The target is a Roadblock/LAMTOR2 domain-containing protein from Burkholderiaceae, or possibly one domain of it.

Target sequence: MNAPASSPVPAELAHAASAVLARYAQTLPELSAATLATLDGFTIASALDPARYSPTRLSAMTSTVMSVVRALGREVRFNTCNRLVLETDGGTMVFQPVGRSAIVQLCMTTGHGALLGRALWETSRIAEELAALPALSLLDAPA

Starting minibinder sequence: SPEAVEVLTIRIEAFEIIKPALEKELEEVKKSDSPGREEKIRLAKVAIDHIRKSIAKLKRILKQQ

In silico complex, binder last:
């Protein structure tokens, strides 16, 4: 017998994380989508245009991509994955762990080359602020 | 829950897109003489195996929803 596939997201965390993402979405014009998700792919919070993006799809895809990345890291005996960066012709996607149990995913409309460094710096700022949320510990509750 | 079914379905779909792309890359690397060939082959096989196992697990969970 398997547990239900649902993973409730603590409301306090969802509210706090949504406020953080909304603030960055208002101040970073190149940020086209931001999603915080659990490792199992459930959306904790998002800041995006739902006509352009599905928060559920981005969260599920984030979980999928990062599970492969983490399996590769384990094979080469790395302890952590600091971030994953996908450069495309339309922009940059960044995936970064937040604490032990969540991943932030950002879609940024950046040009190739010089703007990548800015995107990584902004991603680190966002991830650090999310990781500092006291409510994030609710995802790490003891078994 | 409807959310859990949607998440599981999307995860399975994403894995099923990634797996054949990696299998194609593995075959190209096997035919190449590129630097780091053997390590690339080994890591590609690890990723493909993880994906295969993940799809099977997620499909089992989805079937029980």
């Amino acid at each position: 017998m398997n547990a239900p596939a649902s993973s409730p997201v603590p409301a306090e965390l969802a509210h706090a994380a949504s406020a953080v993402l909304a603030r960055y979405a208002q101040t970073l014009p190149e940020l086209s989508a931001a999603t915080l998700a659990t490792l199992d792919g459930f959306t904790i919070a998002s800041a995006l245009d739902p006509a352009r993006y599905s928060p559920t799809r981005l969260s599920a895809m984030t979980s999928t991509v990062m599970s492969v990345v983490r399996a590769l890291g384990r094979e080469v005996r790395f302890n952590t994955c600091n971030r994953l960066v996908l450069e495309t012709d339309g922009g940059t996607m960044v995936f970064q762990p937040v604490g032990r149990s969540a991943i932030v995913q950002l879609c940024m409309t950046t040009g190739h080359g010089a703007l990548l460094g800015r995107a990584l710096w902004e991603t680190s700022r966002i991830a650090e602020e999310l990781a500092a949320l006291p409510a994030l510990s609710l995802l790490d509750a003891p078994a | 829950s409807p959310e859990a079914v949607e998440v599981l379905t999307i995860r399975i779909e994403a894995f099923e897109i990634i797996k054949p792309a990696l299998e194609k890359e593995l075959e190209e690397v096997k035919k190449s003489d590129s630097p780091g060939r053997e390590e690339k082959i080994r890591l590609a096989k690890v990723a493909i195996d993880h994906i295969r196992k993940s799809i099977a697990k997620l499909k089992r969970i989805l079937k029980q929803q």

Every structure and every shift in binding described here is computed, not measured.

Q: The starting design is the first template, the best binder so far. Is its variant with Ser1→Gly, Arg11→Ile and His50→Asn a stronger or weaker binder?

A: Much weaker, by prediction. The variant has no reliable placement on the target. In the template, Arg11 on helix 1 hydrogen-bonds to the backbone of target Asp40, and His50 on helix 2 hydrogen-bonds to target Ser67 while resting against Val68 and Ala71. Ser1 only grazes the target. Isoleucine's side chain cannot hydrogen-bond and asparagine has no ring, so either could be responsible.

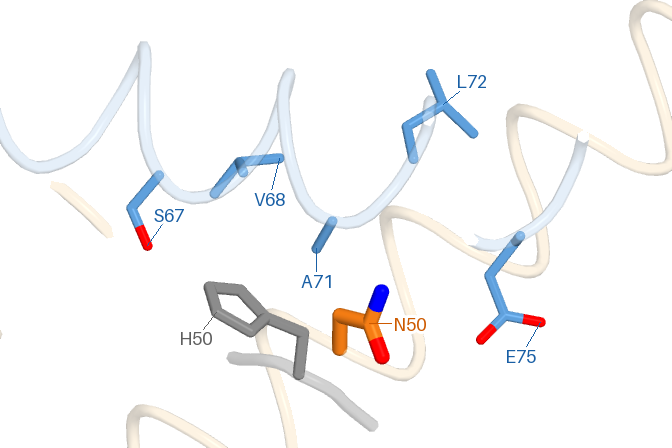
His50→Asn near target Ser67, Val68 and Ala71, with the old side chain gray, the new one orange and the target blue. Throughout, dashed lines are the polar contacts of just the one model drawn; the discussion ignores those that don't recur across predictions.

Q: True or false: the Phe15→Ile variant would outperform the template.

A: False, it is predicted to fall far short. Phe15, on helix 1, lies against target Thr64 and Val68, and with isoleucine no convincing complex forms. Both side chains are hydrophobic, so the site probably needs the ring's reach or flat shape.

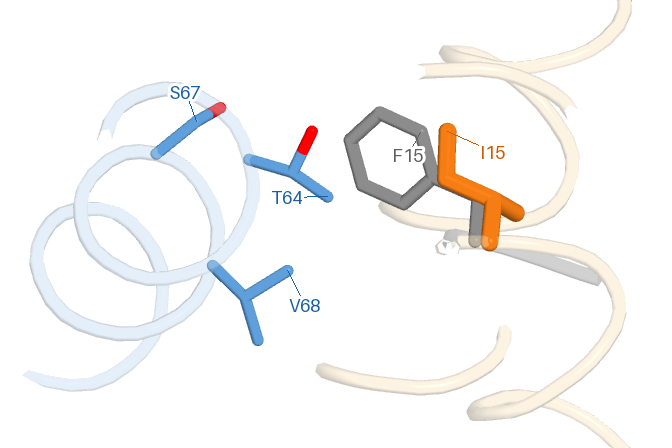
Phe15→Ile near target Thr64, Ser67 and Val68.

Q: Is the Lys40→Arg version a better binder than the template?

A: No, it is modelled as far poorer. Neither side chain at this helix 2 position holds a target contact, yet binder Leu43 and Val46 both lose touch with target Leu72. The helix may shift, though the contacts do not show why.

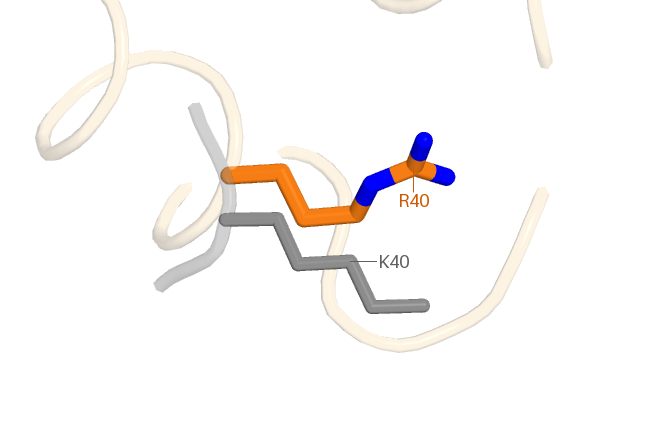
Lys40→Arg, with no target residue close enough to draw.

Q: In which direction do Ala4→Met, Leu43→Ser and Ile51→Val shift affinity?

A: Steeply downward, in the prediction. The template sets Ala4 against target Phe42, Leu43 against Leu72, Glu75 and Val76, and Ile51 against Val68. The variant finds no dependable binding position. Serine and valine remove hydrophobic surface from helix 2, and methionine may crowd helix 1, but their effects cannot be separated.

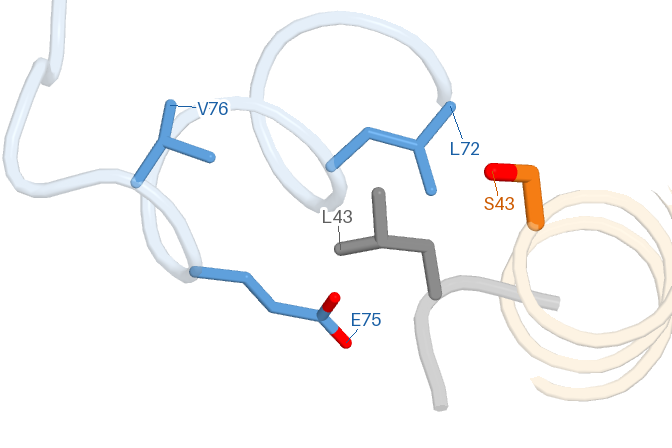
Leu43→Ser near target Leu72, Glu75 and Val76.

Q: Would Ile61→Leu hurt how the binder sticks to the target?

A: No, the prediction shows no real effect. This position, late in helix 2, has no lasting target contact with either of these similar side chains. The template stays as it is.

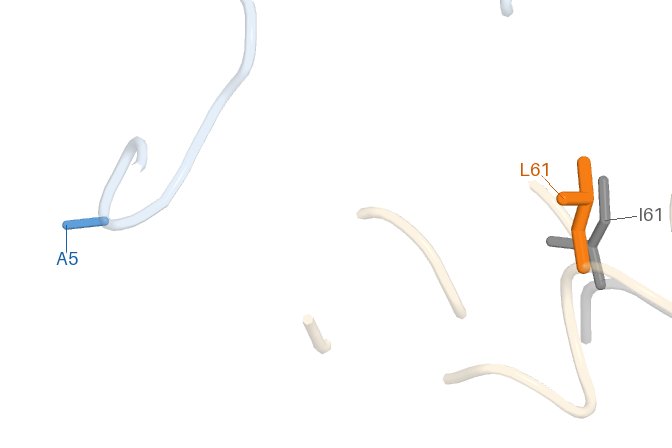
Ile61→Leu near target Ala5.

Q: Is the variant with Glu3→Thr, Arg11→Glu and Glu39→Asp stronger or weaker than the template?

A: Far weaker, as computed, with no trustworthy fit. In the template, Glu3 touches target Phe42 and Glu39 just brushes Val76. Arg11 is the likeliest loss: glutamate cannot donate its hydrogen bond and would bring negative charge toward target Asp40. The other changes may contribute.

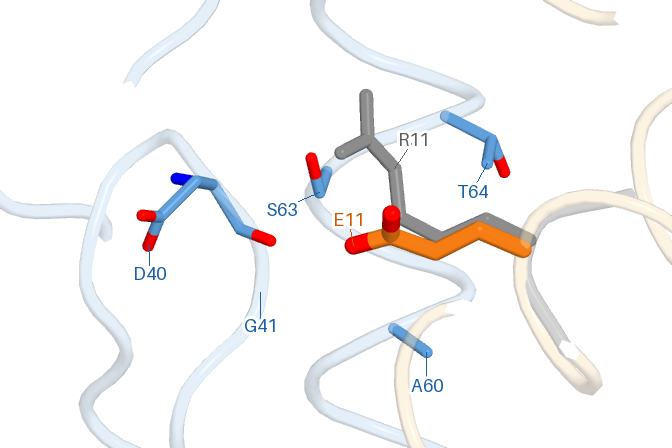
Arg11→Glu near target Asp40, Ala60, Ser63 and Thr64.

Q: True or false: Ala4→Leu, Ile10→Pro and Arg42→His together would beat the template.

A: False, they are expected to do much worse, and the binder's placement becomes uncertain. The template's Ile10 sits against target Thr56, Arg57 and Ala60, and its Arg42 forms a salt bridge with target Glu75. Proline tends to break helices, histidine is shorter than arginine and mostly neutral, and leucine adds bulk beside target Phe42. Any could matter.

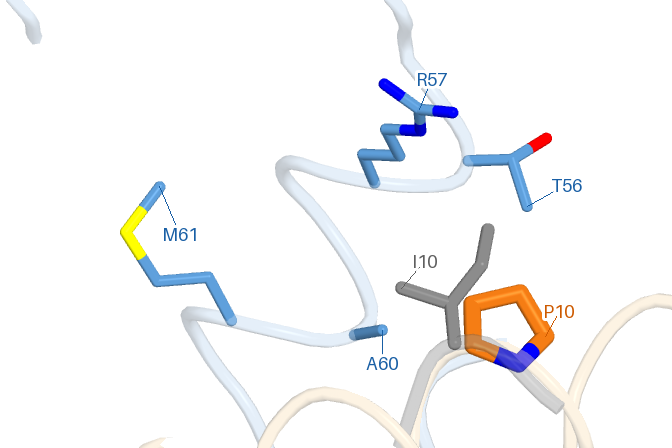
Ile10→Pro near target Thr56, Arg57 and Ala60.

Q: Do Glu3→Trp, Glu13→Ala and Val46→Asn make a better binder than the template?

A: No, a far poorer one by prediction, with no settled binding position. Alanine cannot keep Glu13's salt bridge to target Arg57. Asparagine is polar where Val46 meets target Leu72 and Glu75, and tryptophan is much larger than the glutamate beside target Phe42. The blame cannot be divided.

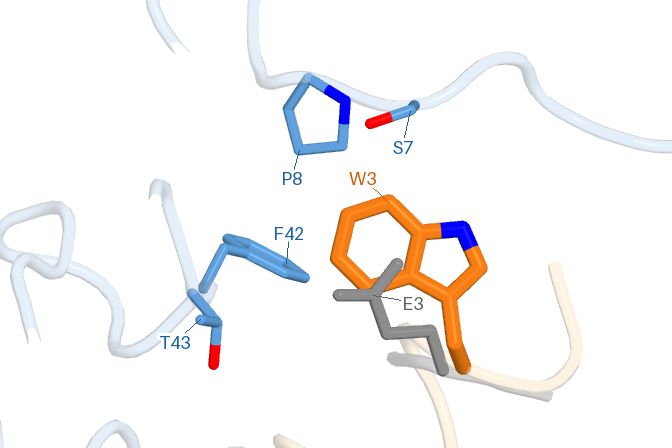
Glu3→Trp near target Pro8, Phe42 and Thr43.

Q: Which way do Leu8→Tyr, Ala14→Val and Ile18→Leu move affinity?

A: Upward, the prediction says. All three lie on helix 1. Leu8 has no steady partner, whereas Tyr8 reaches target Phe42. Val14 keeps alanine's contact with target Thr64 and adds Met61, while position 18 only skims Thr64 either way. Fuller hydrophobic packing plausibly explains the gain, though no change is tested alone. This variant becomes the template.

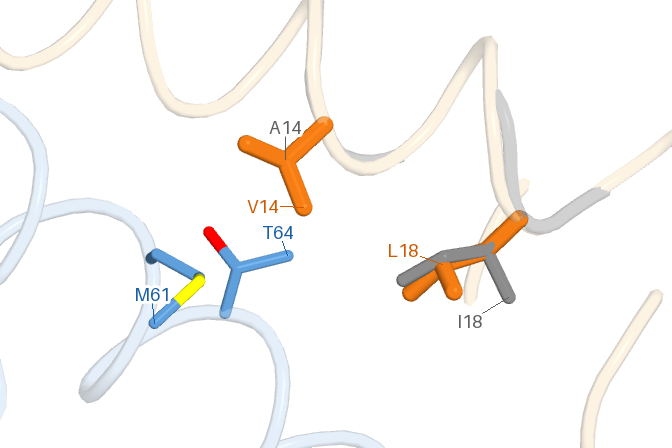
Ala14→Val and Ile18→Leu near target Met61 and Thr64.

Q: Would Ile10→Thr hurt binding?

A: Yes, it is predicted to hurt badly. Threonine still meets target Arg57 and Ala60 but loses Thr56, and binder Phe15 comes away from target Val68. Threonine is branched like isoleucine but smaller and more polar, which suggests that helix 1 needs hydrophobic bulk here to sit properly.

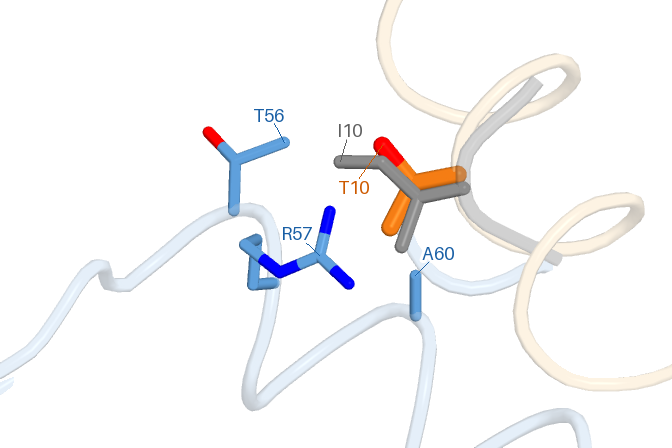
Ile10→Thr near target Thr56, Arg57 and Ala60.

Q: Is the variant with Ile10→Asp, Phe15→Asn and Leu43→Glu stronger or weaker than the template?

A: Much weaker in the model, which cannot place it reliably. Three hydrophobic side chains, facing target Ala60, Val68 and Leu72 respectively, become polar or charged. Burying such groups is costly, and Glu43 would also approach the like-charged target Glu75, so the damage may be shared.

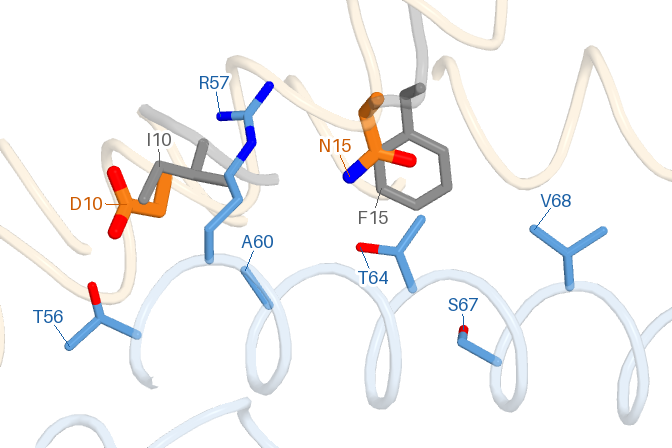
Ile10→Asp and Phe15→Asn near target Arg57, Ala60, Thr64 and Val68.

Q: True or false: Ile10→Lys, Phe15→Leu and Glu39→Asn would outperform the template.

A: False, the predicted binding is far worse, and no credible complex emerges. Lysine brings positive charge to where Ile10 meets target Arg57, and leucine lacks the ring that covers target Thr64 and Val68. Both positions have already proved sensitive alone, making them likelier causes than Glu39, which hardly reaches the target.

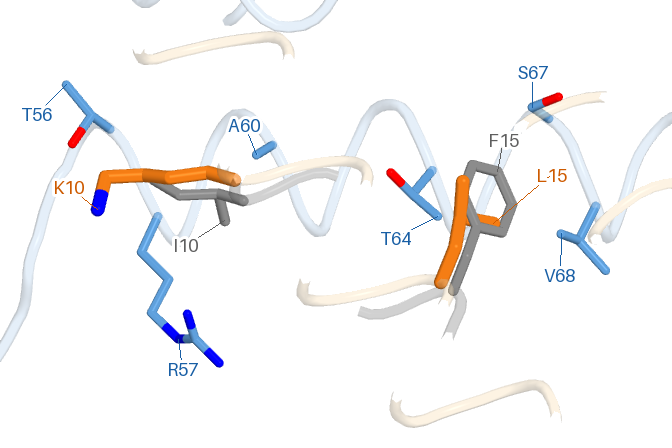
Ile10→Lys and Phe15→Leu near target Arg57, Ala60, Thr64 and Val68.

Q: Is the His50→Glu version a better binder than the template?

A: No, it is computed to be much poorer, without a dependable fit. His50 hydrogen-bonds to both the backbone and side chain of target Ser67 and nestles against Val68 and Ala71. Glutamate has no ring and cannot donate a bond to a backbone oxygen. Asparagine also fared badly here, alongside other changes, so polarity alone is probably not enough.

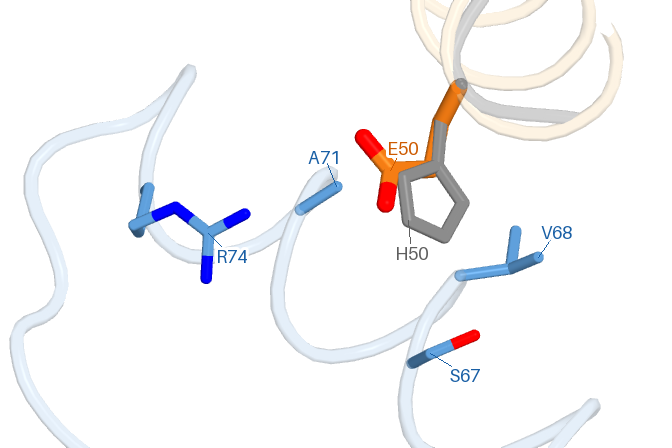
His50→Glu near target Ser67, Val68, Ala71 and Arg74.

Q: In which direction do Glu13→Tyr, Glu39→Trp and Ala47→Gly shift affinity?

A: Sharply downward, by prediction. Trp39 makes fuller contact with target Val76 than glutamate does, but Tyr13 gives up the salt bridge to target Arg57. Gly47 scarcely reaches target Leu72, which alanine rests against, and binder Leu43 loses Leu72 too. Glycine may also loosen helix 2. These losses seem to outweigh the new contact.

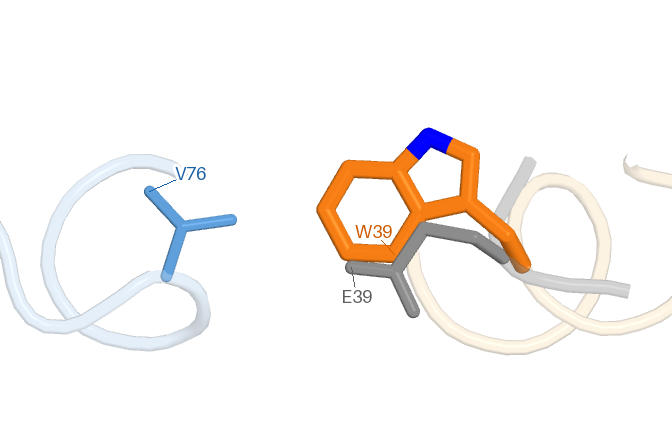
Glu39→Trp near target Val76.

Q: Would Glu39→Leu hurt binding?

A: No, it is predicted to help. Like glutamate, leucine only brushes target Val76, but binder Val46 gains a contact with target Ala71. Removing a negative charge near the target's Glu75 and Val76, with a side chain that favors helices, may let helix 2 settle better. The direct contacts do not explain the gain. Leu39 joins the template.

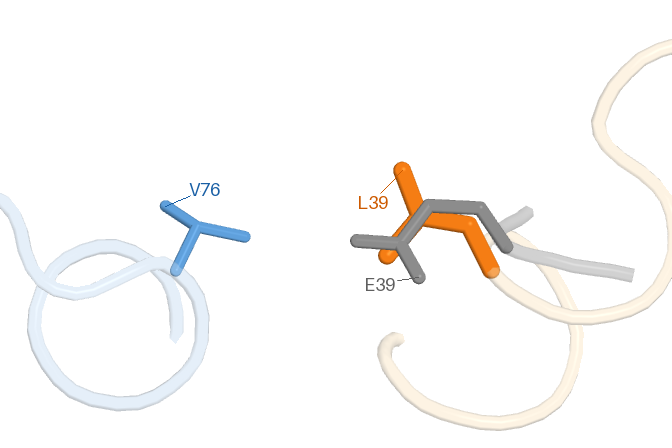
Glu39→Leu near target Val76.

Q: Is the variant with Ser1→Asn, Arg11→Lys and Arg42→Glu stronger or weaker than the template?

A: Far weaker, as modelled. Lys11 keeps the hydrogen bond to target Asp40's backbone and adds one to Ser63, though it no longer lies against Asp40. Position 1 loses only a faint touch. Glu42, however, replaces a salt bridge and backbone hydrogen bond to target Glu75 with two negative charges close together. Binder Val46 also leaves target Ala71, and His50 loses its bond to the backbone of Ser67. The charge reversal is the likeliest cause, but it is not isolated.

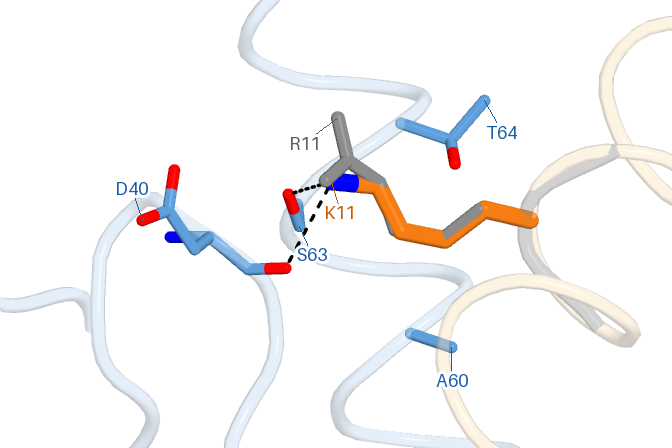
Arg11→Lys near target Asp40, Ala60, Ser63 and Thr64.

Q: True or false: Leu22→Phe, Val46→Ala and Ile61→Leu would outperform the template.

A: True, according to the prediction. Phe22, on helix 1, reaches target Val68, where leucine has no steady contact. Ala46 stays against target Glu75 but gives up Ala71, and binder Arg11 gains hydrogen bonds to target Ser63 and Thr64. The added ring and smaller residue may together let the binder seat more closely. Leu61 makes no steady contact and was neutral alone, so it probably contributes little. All three changes are kept.

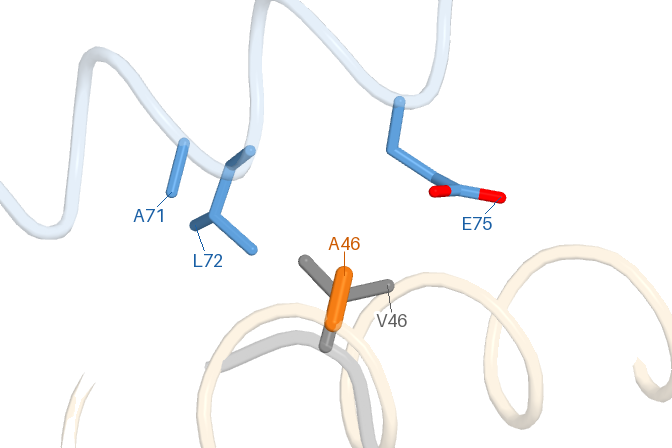
Val46→Ala near target Ala71, Leu72 and Glu75.

The best design overall carries Leu8→Tyr, Ala14→Val, Ile18→Leu, Leu22→Phe, Glu39→Leu, Val46→Ala and Ile61→Leu. It is predicted to bind far better than the starting design, with a confidently modelled interface.

Final sequence: SPEAVEVYTIRIEVFEILKPAFEKELEEVKKSDSPGRELKIRLAKAAIDHIRKSIAKLKRLLKQQ

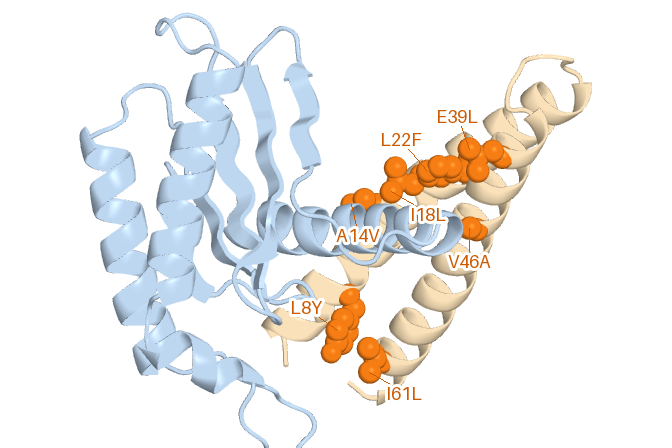
The whole final complex, with the target pale blue, the binder pale orange and the side chains that differ from the start as orange spheres.

Q: What does this target want from a binder?

A: The predictions favor two helices that cover the target's hydrophobic surface and meet its polar groups with matching partners. Single changes give the clearest evidence: keep hydrophobic Ile10 against target Thr56, Arg57 and Ala60, aromatic Phe15 against Thr64 and Val68, and His50 bonded to Ser67. Leucine is preferred to glutamate at binder position 39.

Combined changes suggest keeping Arg11 at target Asp40, Glu13 opposite Arg57, Arg42 opposite Glu75, and hydrophobic Leu43 and Ile51 against Leu72 and Val68. Aromatic rings at binder positions 8 and 22, reaching target Phe42 and Val68, belong to improved variants, as do Val14 and Ala46.

The predictions argue against polar replacements at the hydrophobic contacts, like charges facing each other, and proline or glycine within the contacting helices. Even mild changes need checking, since Lys40→Arg is computed to weaken binding greatly from a position with no steady target contact.